Scientist: How does a nanobody hold a surface that is greasy in one spot and charged in the next? This site mixes prolines, alanines and a tryptophan with arginines and acids, so a binder has to bury oily side chains without stranding a charge. The sequences come first, numbered straight along each chain rather than by an antibody scheme.

Target, YokE-like PH domain-containing protein from Micromonosporaceae: MDVFSRTFLPATSEAGLAIPVVSRHMPVLRRCVTPEETTVLVTRCQRPATPMAGAFLLLLTNRRLVISREGRLLRRAQLHLSAPLRELTNVIWISDERAPAIELAVTGVDGIRERFWIPLPDQFRVRHVDALLSHAFRPRTGEATPYYPAPRSARGRTSTRTLAPT

Starting nanobody: QVQLQESGGGLVQAGGSLRLSCAASGTTISTYLMGWYRQAPGKQREWVAGISPHGWTDYADFVKGRFTISRDNAKNTVFLQMNSLKPEDTAVYYCNRVAPEGYESPGPWGKGTQVTVSS

Computed backbone of the complex, before any changes:
Amino acid sequence: MDVFSRTFLPATSEAGLAIPVVSRHMPVLRRCVTPEETTVLVTRCQRPATPMAGAFLLLLTNRRLVISREGRLLRRAQLHLSAPLRELTNVIWISDERAPAIELAVTGVDGIRERFWIPLPDQFRVRHVDALLSHAFRPRTGEATPYYPAPRSARGRTSTRTLAPT
Amino acid sequence: QVQLQESGGGLVQAGGSLRLSCAASGTTISTYLMGWYRQAPGKQREWVAGISPHGWTDYADFVKGRFTISRDNAKNTVFLQMNSLKPEDTAVYYCNRVAPEGYESPGPWGKGTQVTVSS
């Protein structure tokens, strides 16, 4: 079993994803990753305020972000977004421990702004996923620390993170 | 225990405006995706607009540009400003949570508020 599969299956269990959901999405997700990629996070998500868009699965690896959409008629998942992490710009997320959830926004190379709502079971999961996002989207070249404005009113449970575009 | 009280409906001429309010009790709604729905006689209830806890909004195409959703978390209240009203906007309007992952809204429905737009 390759590195991707060995790290993906436990991550689906940790996220509480049902076997049918995993089975519908796995073929499209696997086409986007290499056997040596490690799974950082897999979780359900949706558009923030639009119920008609349906449900998505978010896969974050050490190299890329992949988002697949549940298919309604054929029950097959379809690819929505696949991008190397370094090609994503304006990456912002807002963690809310009270919700509990994370709102995530990214811009792809096509310039399209994508926004997702990530519901999570509790505040500890919010903190954990926030840390995973912070690590995955940290500046790659190390060091050059761009200016980050302080969170405006981080009520201890809500934060905004920005990936420098360079 | 969760109760939603919609208000602000009425009879209005085409081209007119109304402002709907939804006051929640029994829970704090500030952390939920909230939305407005409507149901005309003999039709299915349909989503109209939604707002995230941090203010990201979206609208059904048939109201885009005419309606504005907003929230006041301190008052535990959601609003719908309806401008340029048309006779086809006639319906009972309801608020509720927007279900994550495409589920129907999980909460109990209020009685709604009637909006009637005359020619």

Colleague: Everything here is computed, structures and better-or-worse calls alike; nothing has been measured. In the starting model, the binder's Trp56 in CDR2 lies across the target's Pro48, Glu103, Leu104, Ala105 and Arg115. His54 beside it hydrogen-bonds to Glu103, Pro53 sits on Trp117, and Val98 in CDR3 covers Ala49 and Pro51.

Scientist: Step one is T31A/I51V. Thr31, in CDR1, touches the target's Arg98 and Ala99; Ile51, in CDR2, only grazes Ala49. Does this variant hold on to the target more tightly?

Colleague: Seemingly not; its predicted grip loosens greatly. The model no longer places the nanobody dependably, so there are no new contacts to read. Both mutations trim side chains, which may cost some packing, but the pair can't be separated. The starting design stays the working design.

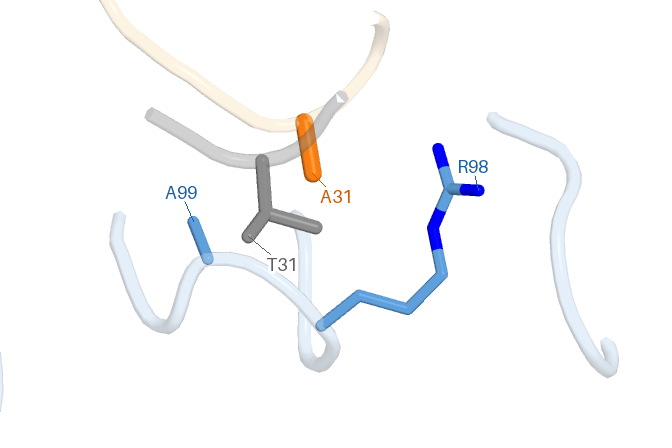
T31A in close-up, with the old side chain gray, the new one orange and the target's Arg98 and Ala99 blue. Throughout, dashed lines are the polar contacts of just the one model drawn; the text goes by what most predictions agree on, which may be fewer bonds.

Scientist: Next, H54G/Y103F. His54 packs on Ile94, Asp96, Glu103 and Thr158 as well as bonding to Glu103, while Tyr103 in CDR3 has no steady contact. What happens to binding if we go with both?

Colleague: It is predicted to get much weaker, and the pose becomes unreliable. Glycine has no side chain to replace histidine's contacts, a likely part of the loss, though Y103F came along too. The working design is unchanged.

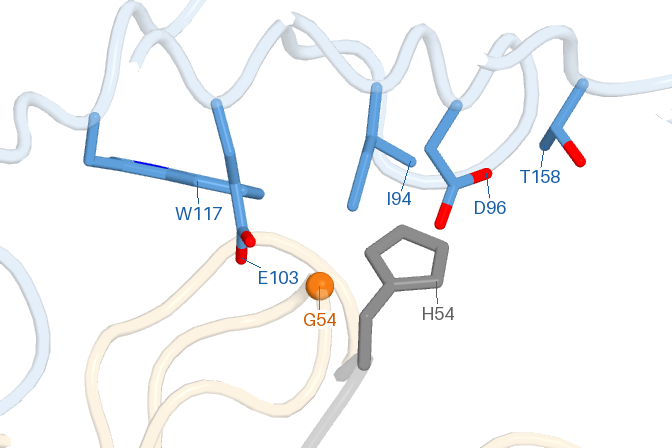
H54G in close-up, with the target's Ile94, Asp96, Glu103, Trp117 and Thr158.

Scientist: Then S52T/E101Y. Ser52, in CDR2, hydrogen-bonds to Glu103; Glu101, in CDR3, reaches Gln46 through its backbone. Does the pair help or hurt?

Colleague: Helps, by prediction. Thr52 keeps the bond to Glu103 and adds packing on Pro48, Glu103 and Trp117. Tyr101 keeps the backbone bond to Gln46 and now covers Arg44 and Ala55, though Trp56 loses Pro48. The extra buried surface probably matters, but the two can't be ranked. Both mutations join the working design.

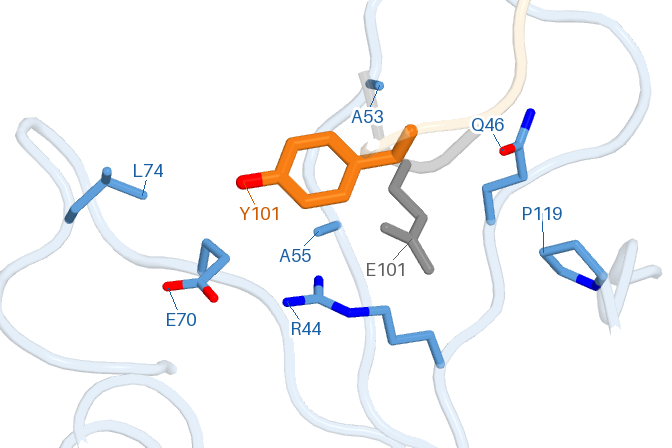
E101Y in close-up, with the target's Arg44, Gln46, Ala53, Ala55, Glu70, Leu74 and Pro119.

Scientist: On that background, L33S/H54R. Leu33, in CDR1, now rests on Ala49 and Trp117; His54 still contacts Ile94, Asp96 and Glu103. Does the variant hold on more tightly?

Colleague: Seemingly not; the predicted grip is far looser, with no trustworthy placement. Arginine could in principle suit those acids, but serine is small and polar where leucine met an oily surface, which may hurt. The data can't divide the blame. Neither is kept.

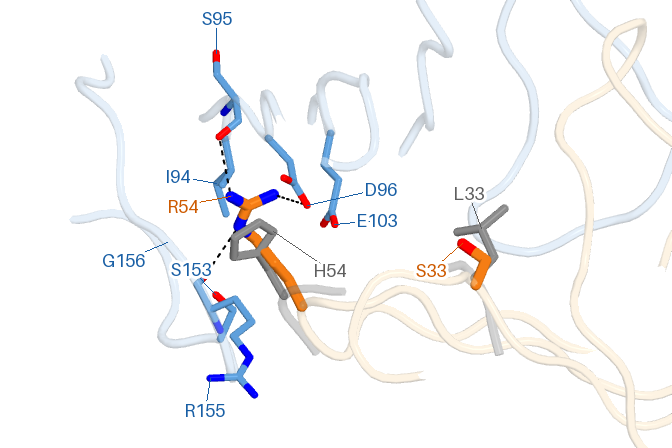
H54R and L33S in close-up, with the target's Ile94, Ser95, Asp96, Glu103, Ser153, Arg155 and Gly156.

Scientist: P53E comes alone. Pro53, in CDR2, packs on the target's Trp117. What happens to binding?

Colleague: It is expected to weaken sharply, and the modelled pose falls apart. With a single mutation, the loss belongs to this position. Glutamate puts a negative charge near Asp96 and Glu103, so repulsion is a fair inference. Pro53 stays.

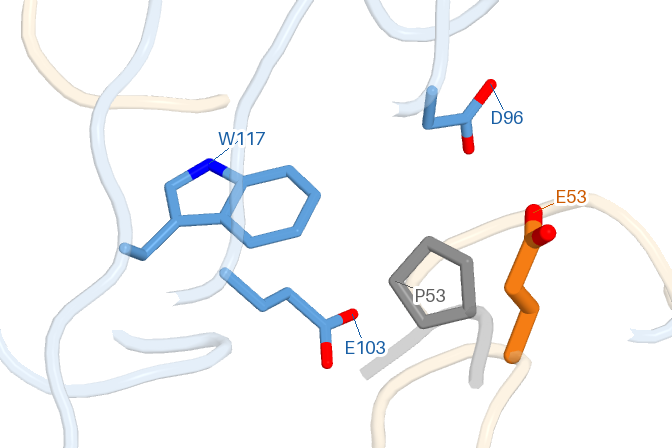
P53E in close-up, with the target's Asp96, Glu103 and Trp117.

Scientist: W56D is also alone. Trp56 covers Ile94, Glu103, Leu104, Ala105 and Arg115 from CDR2. Does it help or hurt?

Colleague: Hurts badly, according to the model, which finds no dependable pose. Aspartate might attract Arg115, but it is far too small to cover what tryptophan covers. That lost surface is the likelier reason, and Trp56 remains.

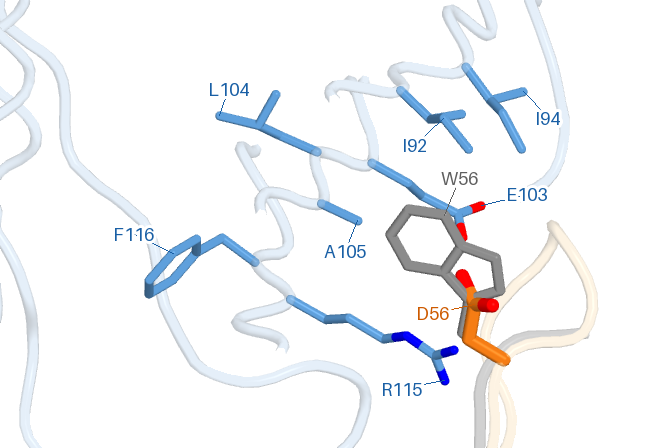
W56D laid onto the earlier design's pose, with the target's Ile92, Ile94, Glu103, Leu104, Ala105, Arg115 and Phe116.

Scientist: Now three together: G50W/W56E/V98L. Gly50, in CDR2, just grazes Ala49, Trp56 has the broad patch you described, and Val98 covers Ala49 and Pro51. Does this one hold on more tightly?

Colleague: Seemingly not; its grip is predicted to be much poorer, and the placement is lost. Glutamate again gives up tryptophan's broad surface, which fits W56D, but a bulky residue at 50 and leucine at 98 could contribute. The working design carries on as it was.

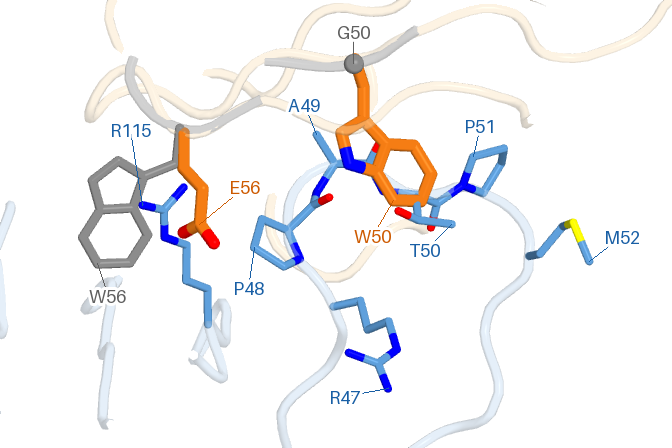
W56E and G50W laid onto the earlier design's pose, with the target's Arg47, Pro48, Ala49, Thr50, Pro51, Met52 and Arg115.

Scientist: I51Y/Y103T next. Ile51 still only brushes Ala49, and Tyr103 now packs on Pro119. What happens to binding with these?

Colleague: Much weaker, by prediction, with no pose worth reading. Tyrosine may be too large for position 51, and threonine offers less surface to Pro119. Which matters more is unknown, and both are dropped.

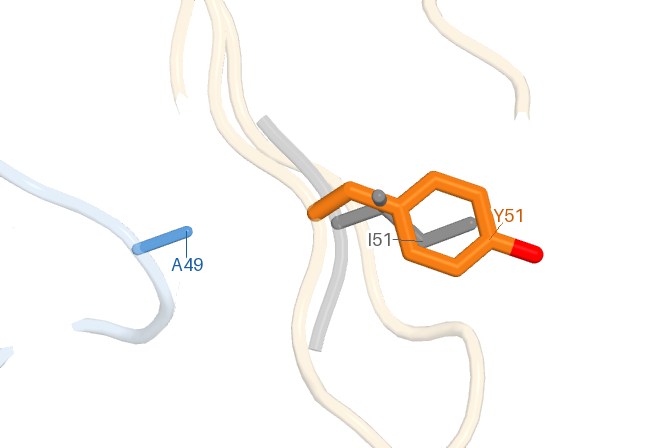
I51Y in close-up, with the target's Ala49.

Scientist: Another triple, L33M/V98I/Y103K. Leu33 sits on Ala49 and Trp117, Val98 on Ala49 and Pro51, Tyr103 on Pro119. Does it help or hurt?

Colleague: Helps, the model suggests. Met33 keeps Trp117 and trades Ala49 for Pro48, while Ile98 adds Thr50. Lys103 has no steady contact. Elsewhere, Asp58 swaps a hydrogen bond to Thr50 for a salt bridge with Arg47, and Trp47 loses its bond to Ala49's backbone. Slightly fuller oily packing is a plausible reason, but credit stays shared. All three are carried forward.

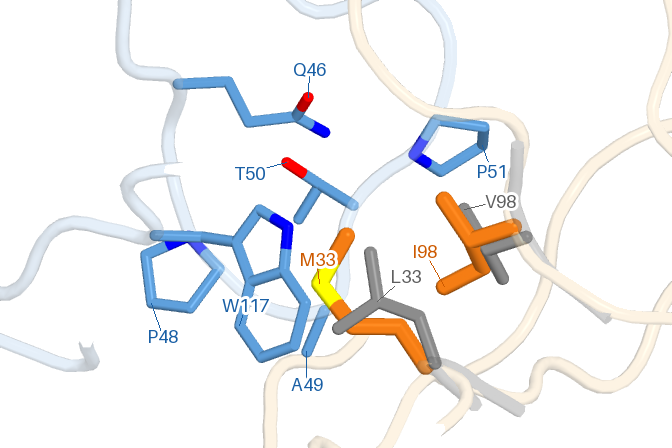
V98I and L33M in close-up, with the target's Gln46, Pro48, Ala49, Thr50, Pro51 and Trp117.

Scientist: Then M33S/I98A/Y101E, touching three residues that now pack on the target: Met33 on Pro48 and Trp117, Ile98 on Ala49, Thr50 and Pro51, Tyr101 on Arg44 and Ala55. Does this variant hold on more tightly?

Colleague: Seemingly not; the predicted grip drops steeply and the pose is lost. All three replacements offer less oily surface, the probable common cause. None can be singled out, and the working design keeps its residues.

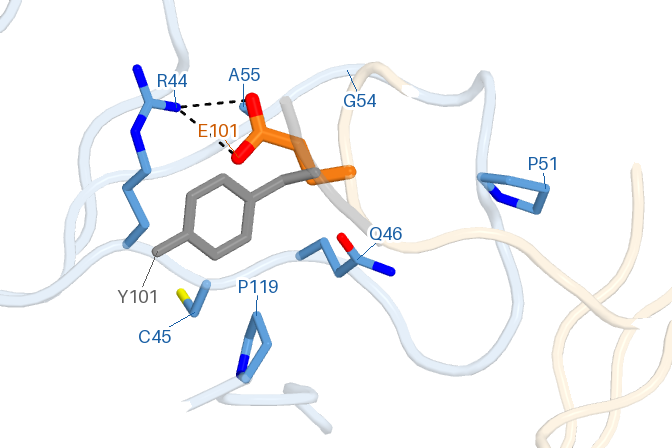
Y101E in close-up, with the target's Arg44, Cys45, Gln46, Pro51, Gly54, Ala55 and Pro119.

Scientist: Back to position 53 with P53N, which is uncharged, unlike glutamate. What happens to binding?

Colleague: It is predicted to weaken a great deal, though the contacts look decent. Asn53 still packs on Trp117 and gains a hydrogen bond to Asp96. But Asp58 loses its salt bridge with Arg47, and Tyr101 slips off Arg44. Those distant losses may outweigh the new bond. Proline stays again.

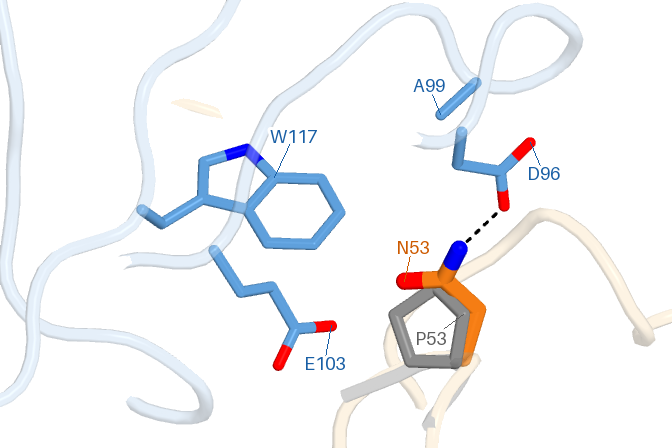
P53N in close-up, with the target's Asp96, Ala99, Glu103 and Trp117.

Scientist: G50Y/T52Y/W56L changes CDR2 in three places. Gly50 grazes Ala49, Thr52 packs on Pro48, Ala49, Glu103 and Trp117 and bonds to Glu103, and Trp56 holds its patch. Does it help or hurt?

Colleague: Hurts, and heavily, in the model's view; no reliable pose survives. Leucine is oily but much smaller than tryptophan, and the two tyrosines may crowd a close-fitting surface. The three effects can't be untangled, so nothing changes.

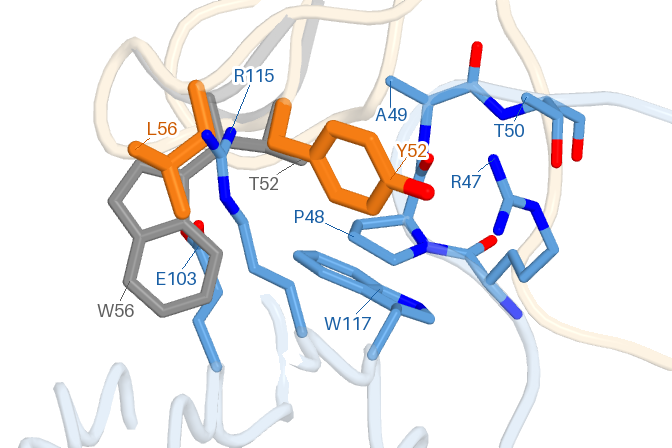
T52Y and W56L laid onto the earlier design's pose, with the target's Arg47, Pro48, Ala49, Thr50, Glu103, Arg115 and Trp117.

Scientist: M33F/D58E now. Met33 packs on Pro48 and Trp117; Asp58, in CDR2, pairs with Arg47 and packs on Thr50. Does this variant hold on more tightly?

Colleague: Seemingly not; its computed grip is far weaker. Phe33 keeps both partners and adds Ala49, but Glu58 only skims its neighbours and the Arg47 salt bridge disappears. Thr31 also leaves Arg98 and Ala99, and Thr52 leaves Ala49. The lost salt bridge may contribute, though phenylalanine isn't cleared. Both are set aside.

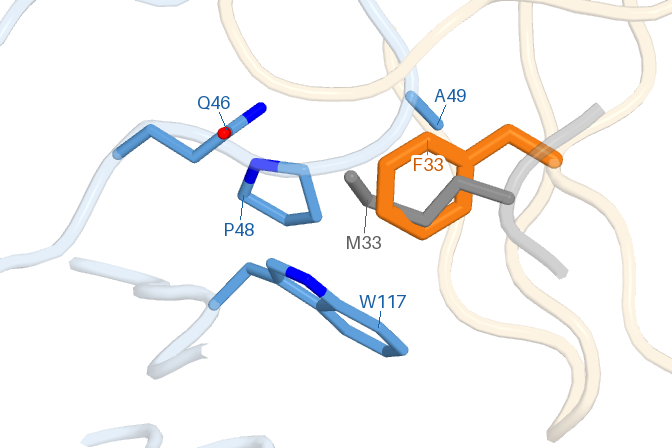
M33F in close-up, with the target's Gln46, Pro48, Ala49 and Trp117.

Scientist: A99L is a lone mutation in CDR3, where Ala99 only skims Gln46. What happens to binding?

Colleague: It is predicted to improve. Oddly, Leu99 has no steady contact of its own. Its neighbour Tyr101 gains packing on Cys45 and Gln46, so the benefit may be indirect, but the contacts don't show how. Leu99 joins the working design.

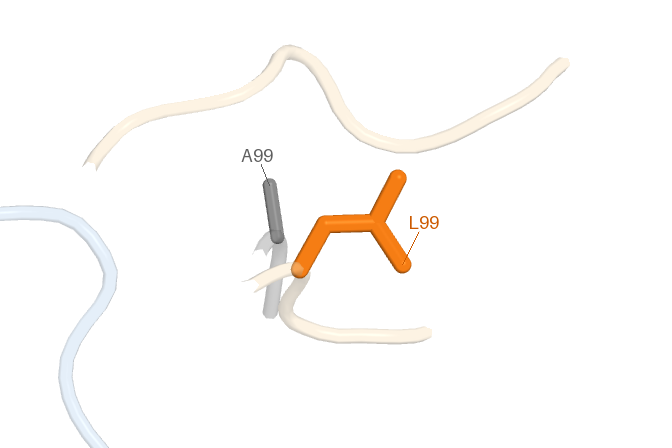
A99L in close-up, with no target residue near enough to be drawn.

Scientist: And M33Y/G102F? Met33 sits on Pro48 and Trp117, and Gly102, in CDR3, skims Pro51 and Ala53. Does the pair help or hurt?

Colleague: Hurts a lot, by prediction, despite several gains. Tyr33 packs on Ala49, Glu103 and Trp117 and hydrogen-bonds to the last two, while residue 102 forms a backbone bond with Met52. Against that, Met33's contact with Pro48 goes, Thr31 loses Ala99, and Thr52 loses Ala49 and Trp117. The contacts alone don't settle why the drop is so large. Met33 and Gly102 stay.

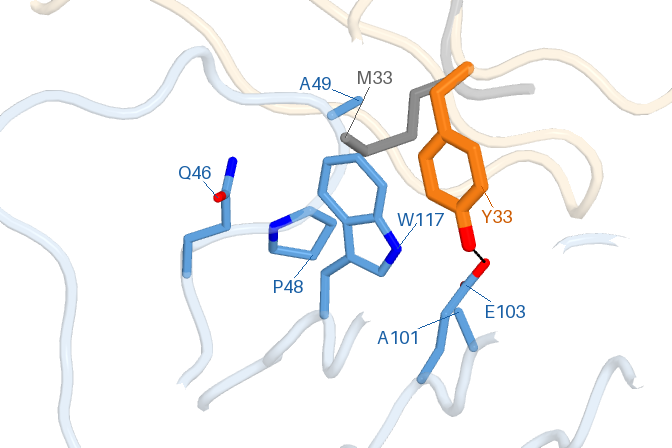
M33Y in close-up, with the target's Gln46, Pro48, Ala49, Ala101, Glu103 and Trp117.

Scientist: So where does the working design end up?

Colleague: It is the A99L design, predicted to be far better than the start. It carries L33M, S52T, V98I, A99L, E101Y and Y103K.

Final nanobody: QVQLQESGGGLVQAGGSLRLSCAASGTTISTYMMGWYRQAPGKQREWVAGITPHGWTDYADFVKGRFTISRDNAKNTVFLQMNSLKPEDTAVYYCNRILPYGKESPGPWGKGTQVTVSS

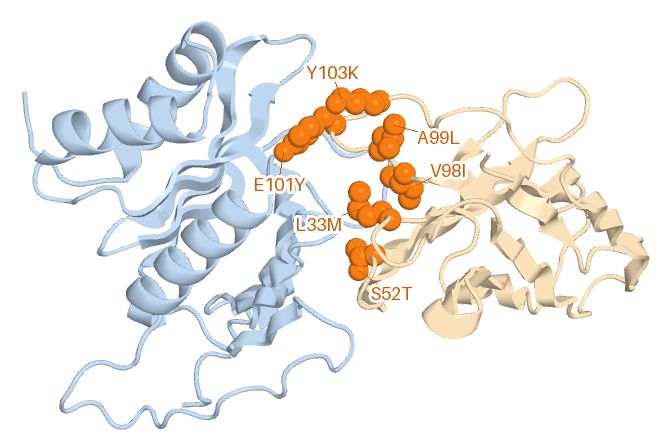
The whole final complex, target pale blue and binder pale orange, with side chains that differ from the start as orange spheres.

Scientist: What does this target want from a binder, then?

Colleague: The predictions favor a broad aromatic at 56, where tryptophan covers Glu103, Leu104, Ala105 and Arg115; aspartate alone fails there, and glutamate and leucine fail in company. They favor proline at 53 against Trp117, since glutamate and asparagine each fail alone. Position 101 suits tyrosine, lying over Arg44, Cys45, Gln46, Ala55 and Pro119.

Scientist: And the smaller contacts?

Colleague: Medium, oily side chains look best at 33 and 98: methionine on Pro48 and Trp117, isoleucine on Ala49, Thr50 and Pro51. Threonine at 52 and histidine at 54 combine packing with hydrogen bonds to the acidic side, Glu103 and Asp96. Those choices were tested only alongside other mutations, so they are softer lessons. Leucine at 99 helps by itself, for reasons still unclear.

Scientist: What should a designer avoid?

Colleague: Charge at 53, shrinking the side chain at 56, and, more tentatively, bulk at 50 or 51 and small or polar residues at 33. Also, don't trust a new hydrogen bond by itself: P53N and M33Y/G102F both gain some, yet are predicted to bind far worse as contacts elsewhere slip.